We began with a nanobody set against a DNA-binding MarR family transcriptional regulator from Alphaproteobacteria.

The target sequence was: MMIDGYVSATGVGDVDAVAQALSMMREASQLERLLDAYFNSHSLSQLKFHILIVIDREPDTDSLRQSEINQRLDISKPVLHRTVASLLKDGLLVRRDDPEDSRAHRLALTDASKTVLASILPGYFETISDFMEKQP

The starting nanobody was: QVQLVESGGGLVQAGGSLRLSCAASGIIDDITTMGWYRQAPGKERELVAGIIIGLGIGYYADSVKGRFTISRDNAKNTVYLQMNSLKPEDTAVYYCAARGPNPYDASYWGQGTQVTVSS

Here is the predicted structure of the unmutated complex.
Amino acid sequence: MMIDGYVSATGVGDVDAVAQALSMMREASQLERLLDAYFNSHSLSQLKFHILIVIDREPDTDSLRQSEINQRLDISKPVLHRTVASLLKDGLLVRRDDPEDSRAHRLALTDASKTVLASILPGYFETISDFMEKQP
Amino acid sequence: QVQLVESGGGLVQAGGSLRLSCAASGIIDDITTMGWYRQAPGKERELVAGIIIGLGIGYYADSVKGRFTISRDNAKNTVYLQMNSLKPEDTAVYYCAARGPNPYDASYWGQGTQVTVSS
């Protein structure tokens, strides 16, 4: 690997720590590609999946405001807005009135999205488990 | 407004097959999903299968996966439910349902068609 040459030449950094970080980044990229392929085979994206999961796993309610979803996912507001709009157009989300503020709207899953999540979750976990088992 | 008309129900022996049809009419351009629900006596209405119109993807309740197939004829605005390997537990009134053009709209429902599976 070229890492040893750069650290040795500069006298800065820890060869083992840098190598470990690059290995972690490589493994993460590999997993990301497997998950992308998995979701694409189900006509879904990871972000769409994560939005649905965040709402599905909410312990106290069956709906969330878009701002609450944004807070949980740490993504840009424009990306979330476009993705929510796509989910609404596909019938995978619906808007409901907020009982505490009649001008606010909450996002909830539909029977379609609940059913889609239930069908893809086992393969999602299996993909991750298989990947992690093969790592050194 | 969306109007849904079901057909194809009836009596069939266990192991047999039926094909349900649901024809949609009215203002149908923005329907997002169409599908089937069923209600057996003394039970709540439950999802059987549906299709996401924009994506062309079918989705199924676990109890019918591998036995039932949903499909759509775009030219006729008709959704079909092919029900194979029928069991007595599949006996119910089957309702066609569609989600309307507005995200706040309630689902539209057909009148229901009886499916009876004798053992």

Every structure and outcome here was computed, and none was checked by experiment. Residues are numbered sequentially along each chain, without an antibody numbering scheme.

The binder's CDR2 loop lay across a surface of helices and loops, with Ile52 against target Asp90 and Leu92, Leu55 against Asp90, Ile57 against Ser43, and Tyr59 over Ala112 and Thr115. From the binder's framework, Tyr37 hydrogen-bonded to target Asp111, and Leu47 rested on Thr115. Its CDR3 reached a strand, where Arg99 met target Val94, while Tyr104 leaned on target Arg95 and hydrogen-bonded to His105.

## Trial 1: Positions 101 and 104

The first mutations were Pro101Gln and Tyr104Glu, both in CDR3. The proline had no lasting contact, while the tyrosine engaged target Arg95 and His105. The pair ranked better and became the running best.

Gln101 now lay against target Lys89, and binder Thr32 settled onto target Gly91. Glu104 gave up the tyrosine's contacts and sat near the like-charged target Asp97. The new packing may have outweighed those costs, although neither mutation was tried alone.

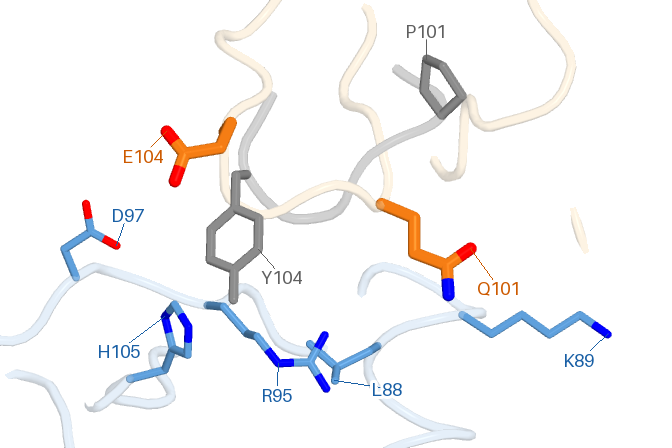
Tyr104Glu and Pro101Gln are shown with target Lys89, Arg95, Asp97 and His105, with old side chains gray, new ones orange and target residues blue. Here and below, any dashes link polar atoms that lie close in one sampled model; the text goes by what most predictions agree on, which may be fewer bonds.

## Trial 2: Position 32

Thr32Phe replaced the small CDR1 residue resting on target Gly91. The variant ranked far worse, and threonine stayed. No reliable binding pose emerged. A glycine lets its neighbor approach the backbone closely, so there may have been no room for a phenyl ring.

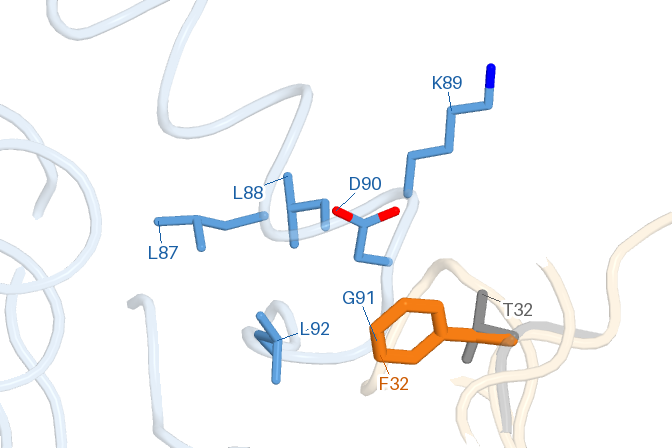
Thr32Phe is overlaid on the earlier pose beside target Lys89, Asp90, Gly91 and Leu92.

## Trial 3: Positions 99, 101 and 103

Next came Arg99Ile, Gln101Arg and Pro103Lys. Arg99 had grazed target Val94 and Thr110, Gln101 had met Lys89, and Pro103 had rested on Arg95. Together the mutations were expected to reduce affinity, and they were dropped.

Ile99 and Arg101 found no stable partner, Lys103 only brushed target Val94 and Thr110, and binder Tyr37 lost its hydrogen bond to Asp111. Some contacts were gained, including a salt bridge from binder Glu104 to target Arg96, but apparently they could not repay the losses.

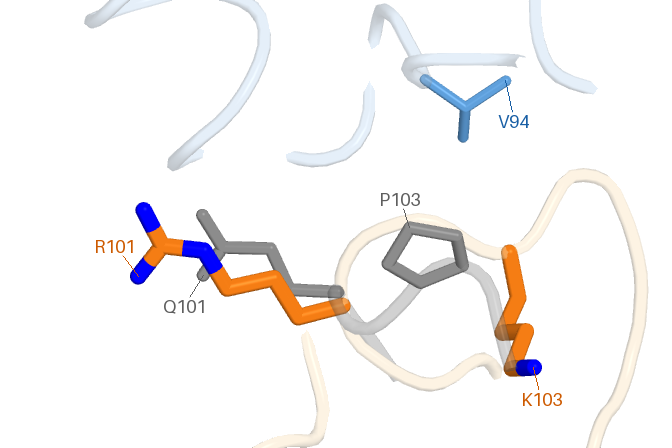
Pro103Lys and Gln101Arg appear with target Val94, with the old binder overlaid on the new pose.

## Trial 4: Positions 59, 103 and 104

This trial combined Tyr59Met, Pro103Glu and the reversal Glu104Tyr. Tyr59 had covered target Ala112 and Thr115, Pro103 had touched Arg95, and Glu104 had sat near Asp97. The combination ranked far worse and was discarded.

The binder could no longer be placed with confidence. Any relief of charge repulsion at position 104 was perhaps overwhelmed by losing the ring at 59, the proline, or both.

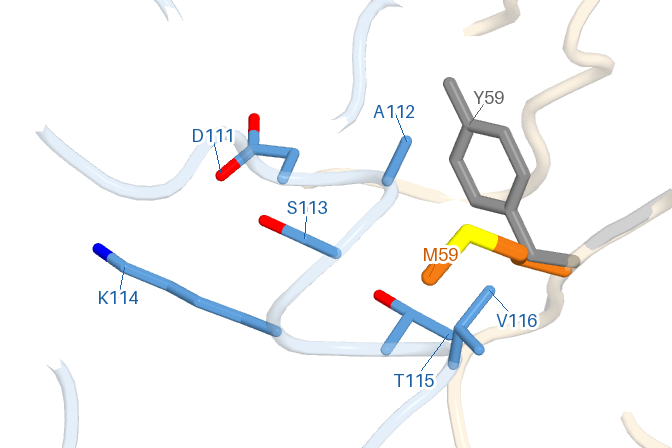
Tyr59Met is overlaid on the earlier pose beside target Ala112, Thr115 and Val116.

## Trial 5: Position 55

Leu55Ser put a small polar group where leucine had pressed against target Asp90. A large reduction in affinity was predicted, so leucine remained. The variant had no dependable pose. A hydroxyl might seem a natural partner for aspartate, but the leucine's bulk probably mattered more.

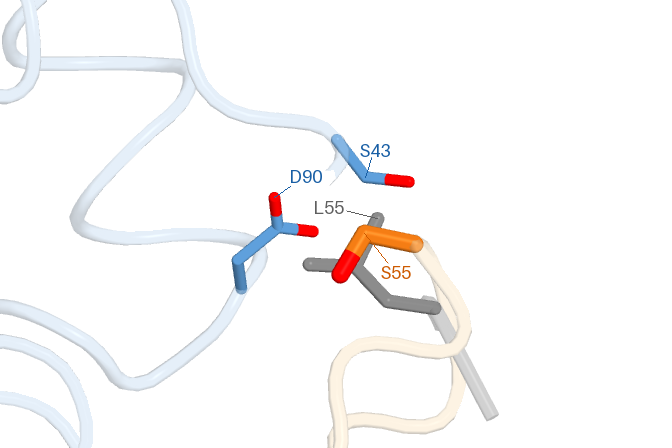
Leu55Ser is shown with target Ser43 and Asp90.

## Trial 6: Position 59

Tyr59Ile exchanged the ring over target Ala112 and Thr115 for a branched aliphatic group. It ranked far worse and was not kept. With no convincing pose to inspect, we could only infer that isoleucine lacked the reach or flat face to cover this helix.

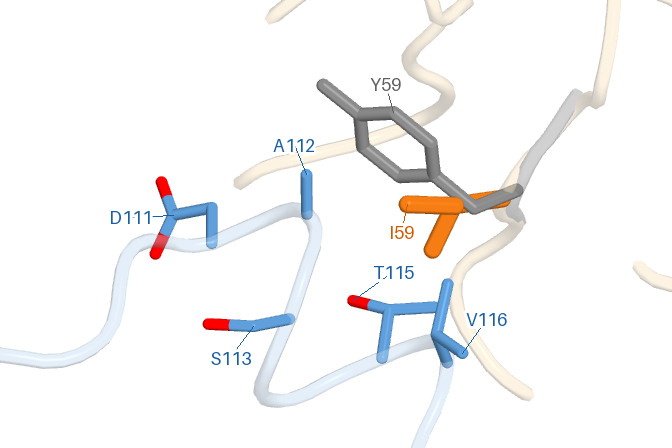
Tyr59Ile is overlaid on the earlier pose near target Ala112, Thr115 and Val116.

## Trial 7: Position 102

Asn102Gly removed a CDR3 side chain that had no persistent contact with the target. This was expected to enhance affinity, and it joined the running best.

Gly102 lightly touched target Val94, while binder Pro103 eased away from Arg95. Those contacts hardly explained the gain. Glycine may have allowed a more comfortable turn in the loop.

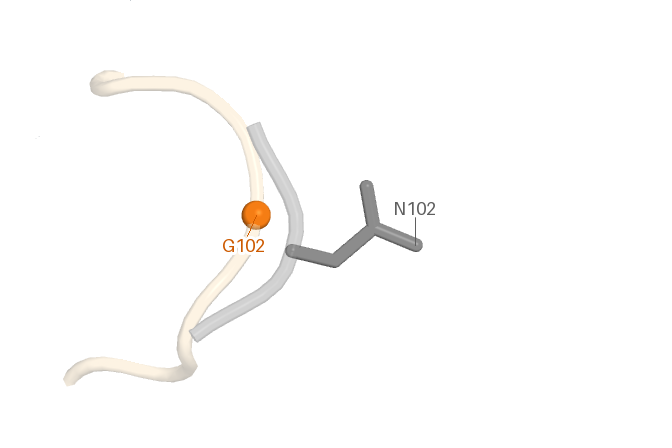
Asn102Gly is shown with no target residue near enough to draw.

## Trial 8: Position 103

One residue along, Pro103Ser replaced a proline that now only skimmed target Val94 and Arg95. The design ranked worse, and proline was retained.

Ser103 kept just the faint Val94 contact, and binder Glu104 also came against that valine. With so little contact lost, the proline's value probably lay in shaping the loop.

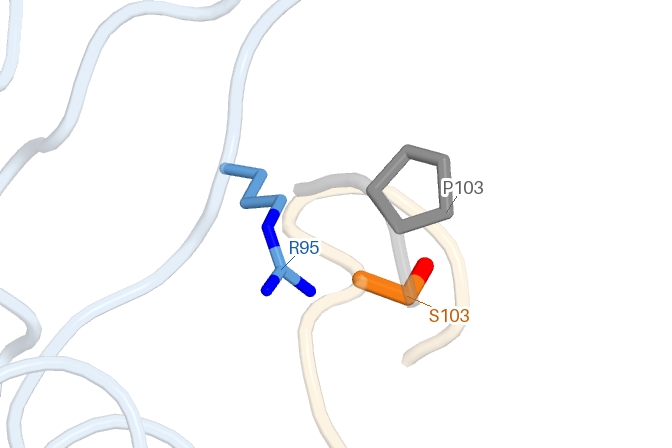
Pro103Ser is shown beside target Arg95.

## Trial 9: Position 54

Back in CDR2, Gly54Arg added a long, positive side chain where glycine had just grazed target Asp90. The mutation ranked better and was carried forward.

Arg54 formed a salt bridge with target Asp90, hydrogen-bonded to both the side chain and backbone of Ser86, and lay along Lys89. Arginine's reach and hydrogen-bond donors seemed to suit this polar helix well enough to offset the nearby positive charge of target Lys48.

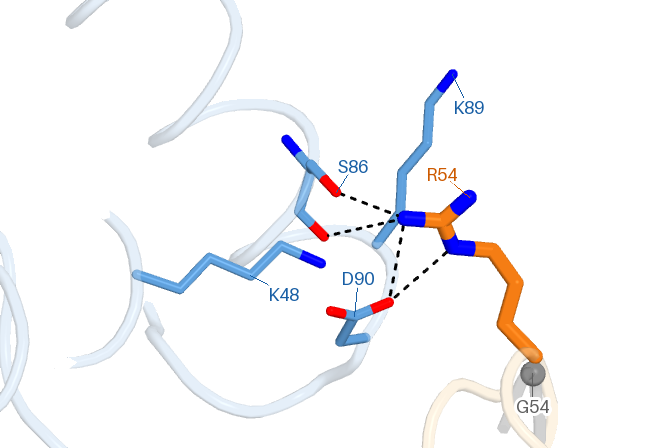
Gly54Arg is shown among target Lys48, Ser86, Lys89 and Asp90.

## Trial 10: Positions 52 and 55

Ile52Met and Leu55Tyr changed two residues lying against target Asp90, of which Ile52 also reached Leu92. The pair was expected to reduce affinity sharply and was set aside.

Met52 kept only the Leu92 contact, while Tyr55 still met Asp90. Binder Arg54 was no longer close to target Lys48, which should have been favorable. The contacts thus left the size of the drop unexplained, though the altered shapes may have disturbed CDR2.

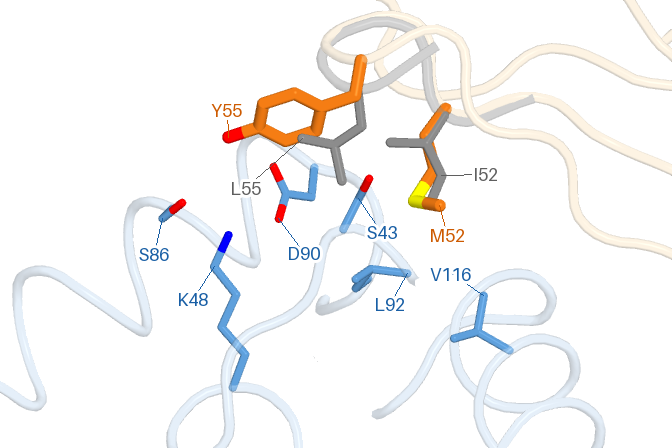
Ile52Met and Leu55Tyr are shown with target Ser43, Lys48, Asp90 and Leu92.

## Trial 11: Positions 32, 55 and 57

Thr32Ser, Leu55Pro and Ile57Val trimmed the residues touching target Gly91, Asp90 and Ser43, respectively. The result ranked far worse, leaving the running best unchanged.

No trustworthy pose was found. Losing Leu55 was a plausible cause, given the earlier serine result, but this trial could not separate the three mutations.

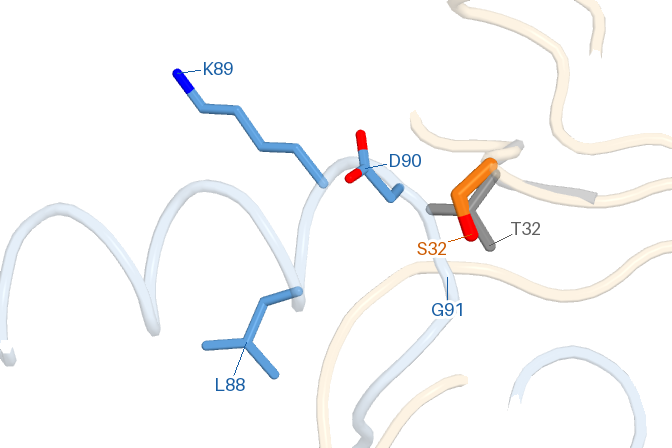
Thr32Ser is overlaid on the earlier pose near target Lys89, Asp90 and Gly91.

## Trial 12: Positions 33 and 52

Thr33Leu and Ile52Leu introduced two leucines. Thr33 had brushed target Asp90, Gly91 and Ala112, and Ile52 had rested on Asp90 and Leu92. Predicted affinity was greatly reduced, and neither mutation was kept.

Leu52 left target Asp90 and sat against Gly91, Leu92 and Ala112, while Leu33 made only light contact. Binder Arg54 gained packing against Asp90, but binder Thr32 and Leu47 lost their holds on target Gly91 and Thr115. Such scattered changes suggested that the binder had shifted in its seat.

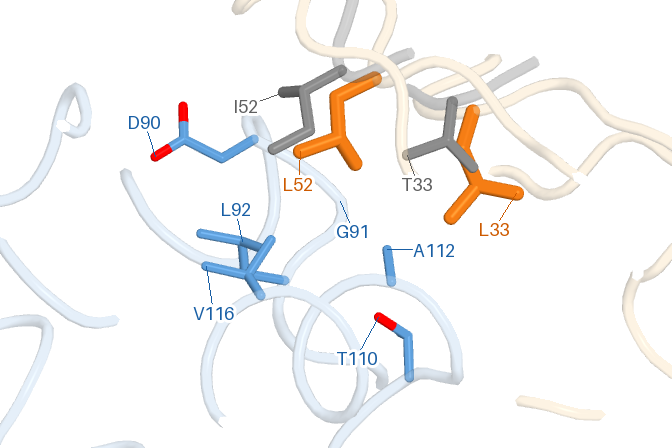
Ile52Leu and Thr33Leu are shown with target Asp90, Gly91, Leu92 and Ala112.

## Trial 13: Positions 32, 54 and 103

Thr32Glu, Arg54Tyr and Pro103Gly altered all three CDRs. Thr32 had met target Gly91, Arg54 had engaged Ser86, Lys89 and Asp90, and Pro103 had skimmed Arg95. This variant ranked far worse and was dropped.

Its placement on the target was uncertain. Losing the salt bridge, adding an acid near target Asp90 and loosening CDR3 could each have contributed.

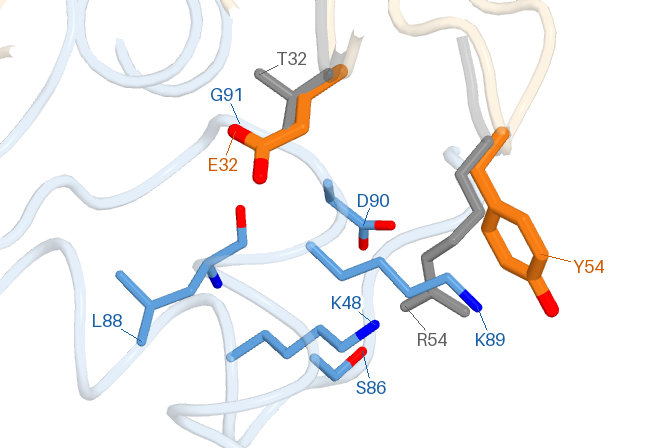
Arg54Tyr and Thr32Glu are shown with target Ser86, Lys89, Asp90 and Gly91.

## Trial 14: Position 59

Tyr59Asn put a short amide in place of the ring, which by now spanned target Ala112, Thr115 and Val116. It was expected to reduce affinity greatly, so tyrosine stayed.

As with methionine and isoleucine here, no reliable pose resulted. Neither polarity nor hydrophobicity alone seemed able to replace a broad aromatic surface.

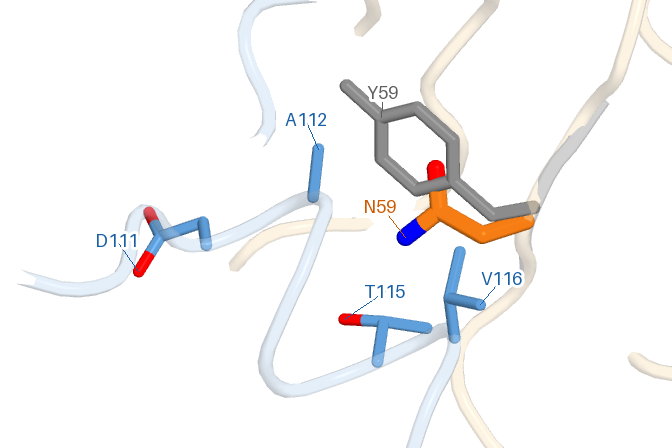
Tyr59Asn is overlaid on the earlier pose beside target Asp111, Ala112, Thr115 and Val116.

## Trial 15: Positions 52, 57 and 106

Ile52Val, Ile57Leu and Ala106Pro arrived together. Ile52 had touched target Asp90 and Leu92, Ile57 had touched Ser43, and Ala106 had no regular partner. The trio ranked better, and all three entered the running best.

Val52 kept only the Asp90 contact, Leu57 bridged target Ser43 and Val116, and Pro106 grazed Asp111. Binder Asp105 now rested on target Thr110 and hydrogen-bonded to the backbone of Asp111, despite their like charges. The wider reach at 57 or a stiffer CDR3 may have helped, but no single mutation could be credited.

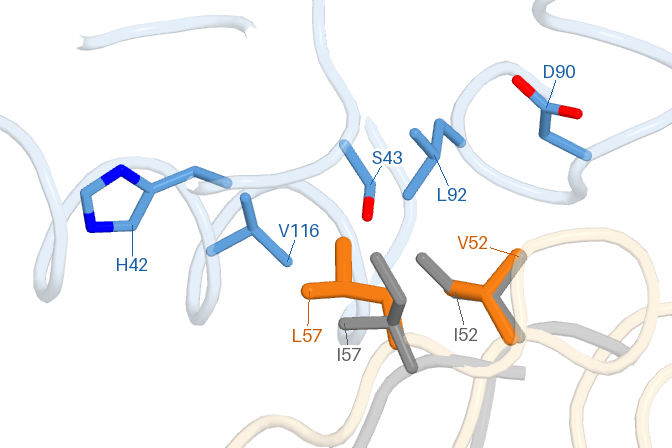
Ile52Val and Ile57Leu are shown with target Ser43, Asp90, Leu92 and Val116.

## Trial 16: Positions 101 and 102

Gln101Glu and Gly102Asp added two acids to CDR3. By this stage Gln101 had no consistent contact, and Gly102 lightly touched target Val94. The pair ranked worse and was left behind.

Neither acid found a lasting partner. The cost may have come from crowding charge into an already acidic loop, or from losing glycine's flexibility.

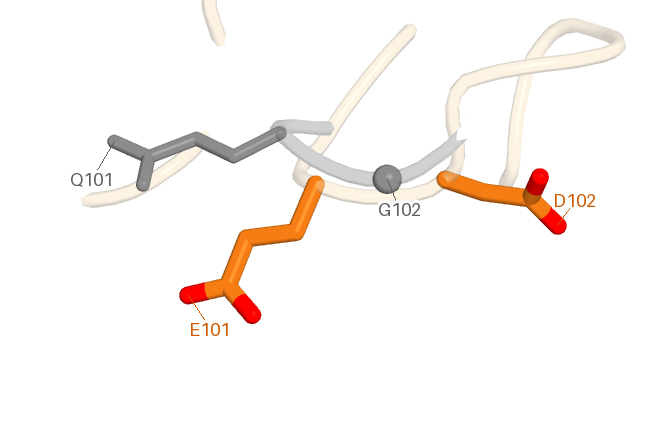
Gly102Asp and Gln101Glu are shown with no target residue near enough to draw.

## Trial 17: Position 99

Arg99Ile was now tried alone, with the arginine lying against target Val94 and Thr110. A large reduction in affinity was expected, and arginine was retained.

Ile99 made no sustained contact, and binder Asp105 lost its hold on target Thr110 and Asp111. The long arginine probably both reached the target and helped position that part of the loop.

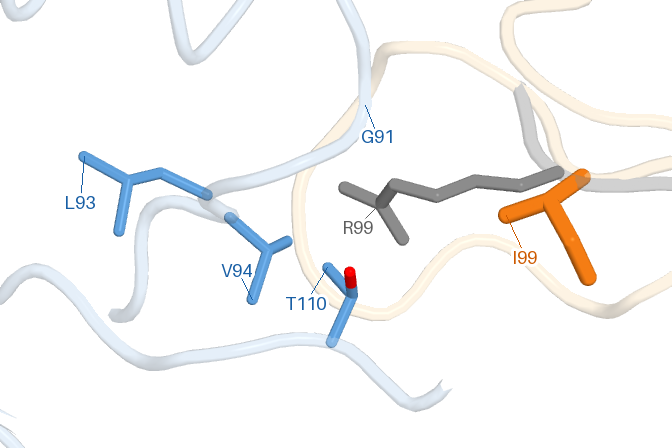
Arg99Ile is shown with target Gly91, Leu93, Val94 and Thr110.

## The final design and what the predictions favored

The overall best was the design from trial 15, which ranked far better than the start and had a confidently predicted interface. It carried Ile52Val, Gly54Arg, Ile57Leu, Pro101Gln, Asn102Gly, Tyr104Glu and Ala106Pro.

Its sequence was: QVQLVESGGGLVQAGGSLRLSCAASGIIDDITTMGWYRQAPGKERELVAGIVIRLGLGYYADSVKGRFTISRDNAKNTVYLQMNSLKPEDTAVYYCAARGQGPEDPSYWGQGTQVTVSS

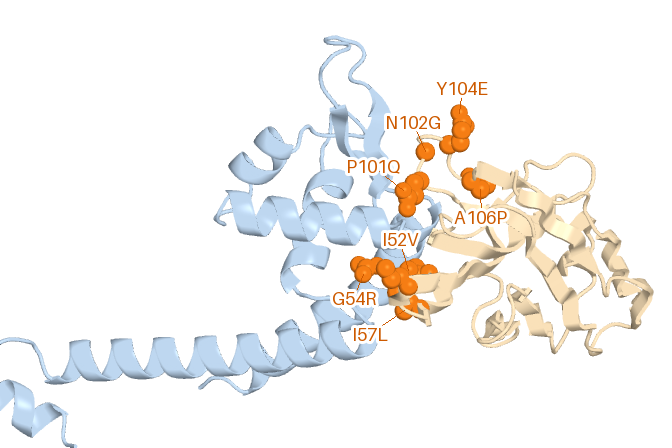
The whole final complex is shown with the target pale blue, the binder pale orange and the side chains that differ from the start as orange spheres.

So what did this target want? Around target Asp90, the predictions favored a binder with a long, positive hydrogen-bond donor at 54, leucine's bulk at 55, and a beta-branched valine or isoleucine at 52, although 52 was never varied alone. Along the target helix bearing Ala112, Thr115 and Val116, they favored the aromatic Tyr59 and an aliphatic residue at 57, alongside framework Tyr37 and Leu47, which went untested. Against target Gly91, they favored the binder's compact Thr32 and Thr33.

In CDR3, the preferred arrangement had the long Arg99 against target Val94 and Thr110, binder Asp105 bonded to the target backbone, and a flexible Gly102 beside a rigid Pro103.

The changes to avoid, by these predictions, were adding bulk at binder position 32, shrinking 55, removing the ring at 59, shortening 99, replacing the proline at 103, and placing acids together at 101 and 102.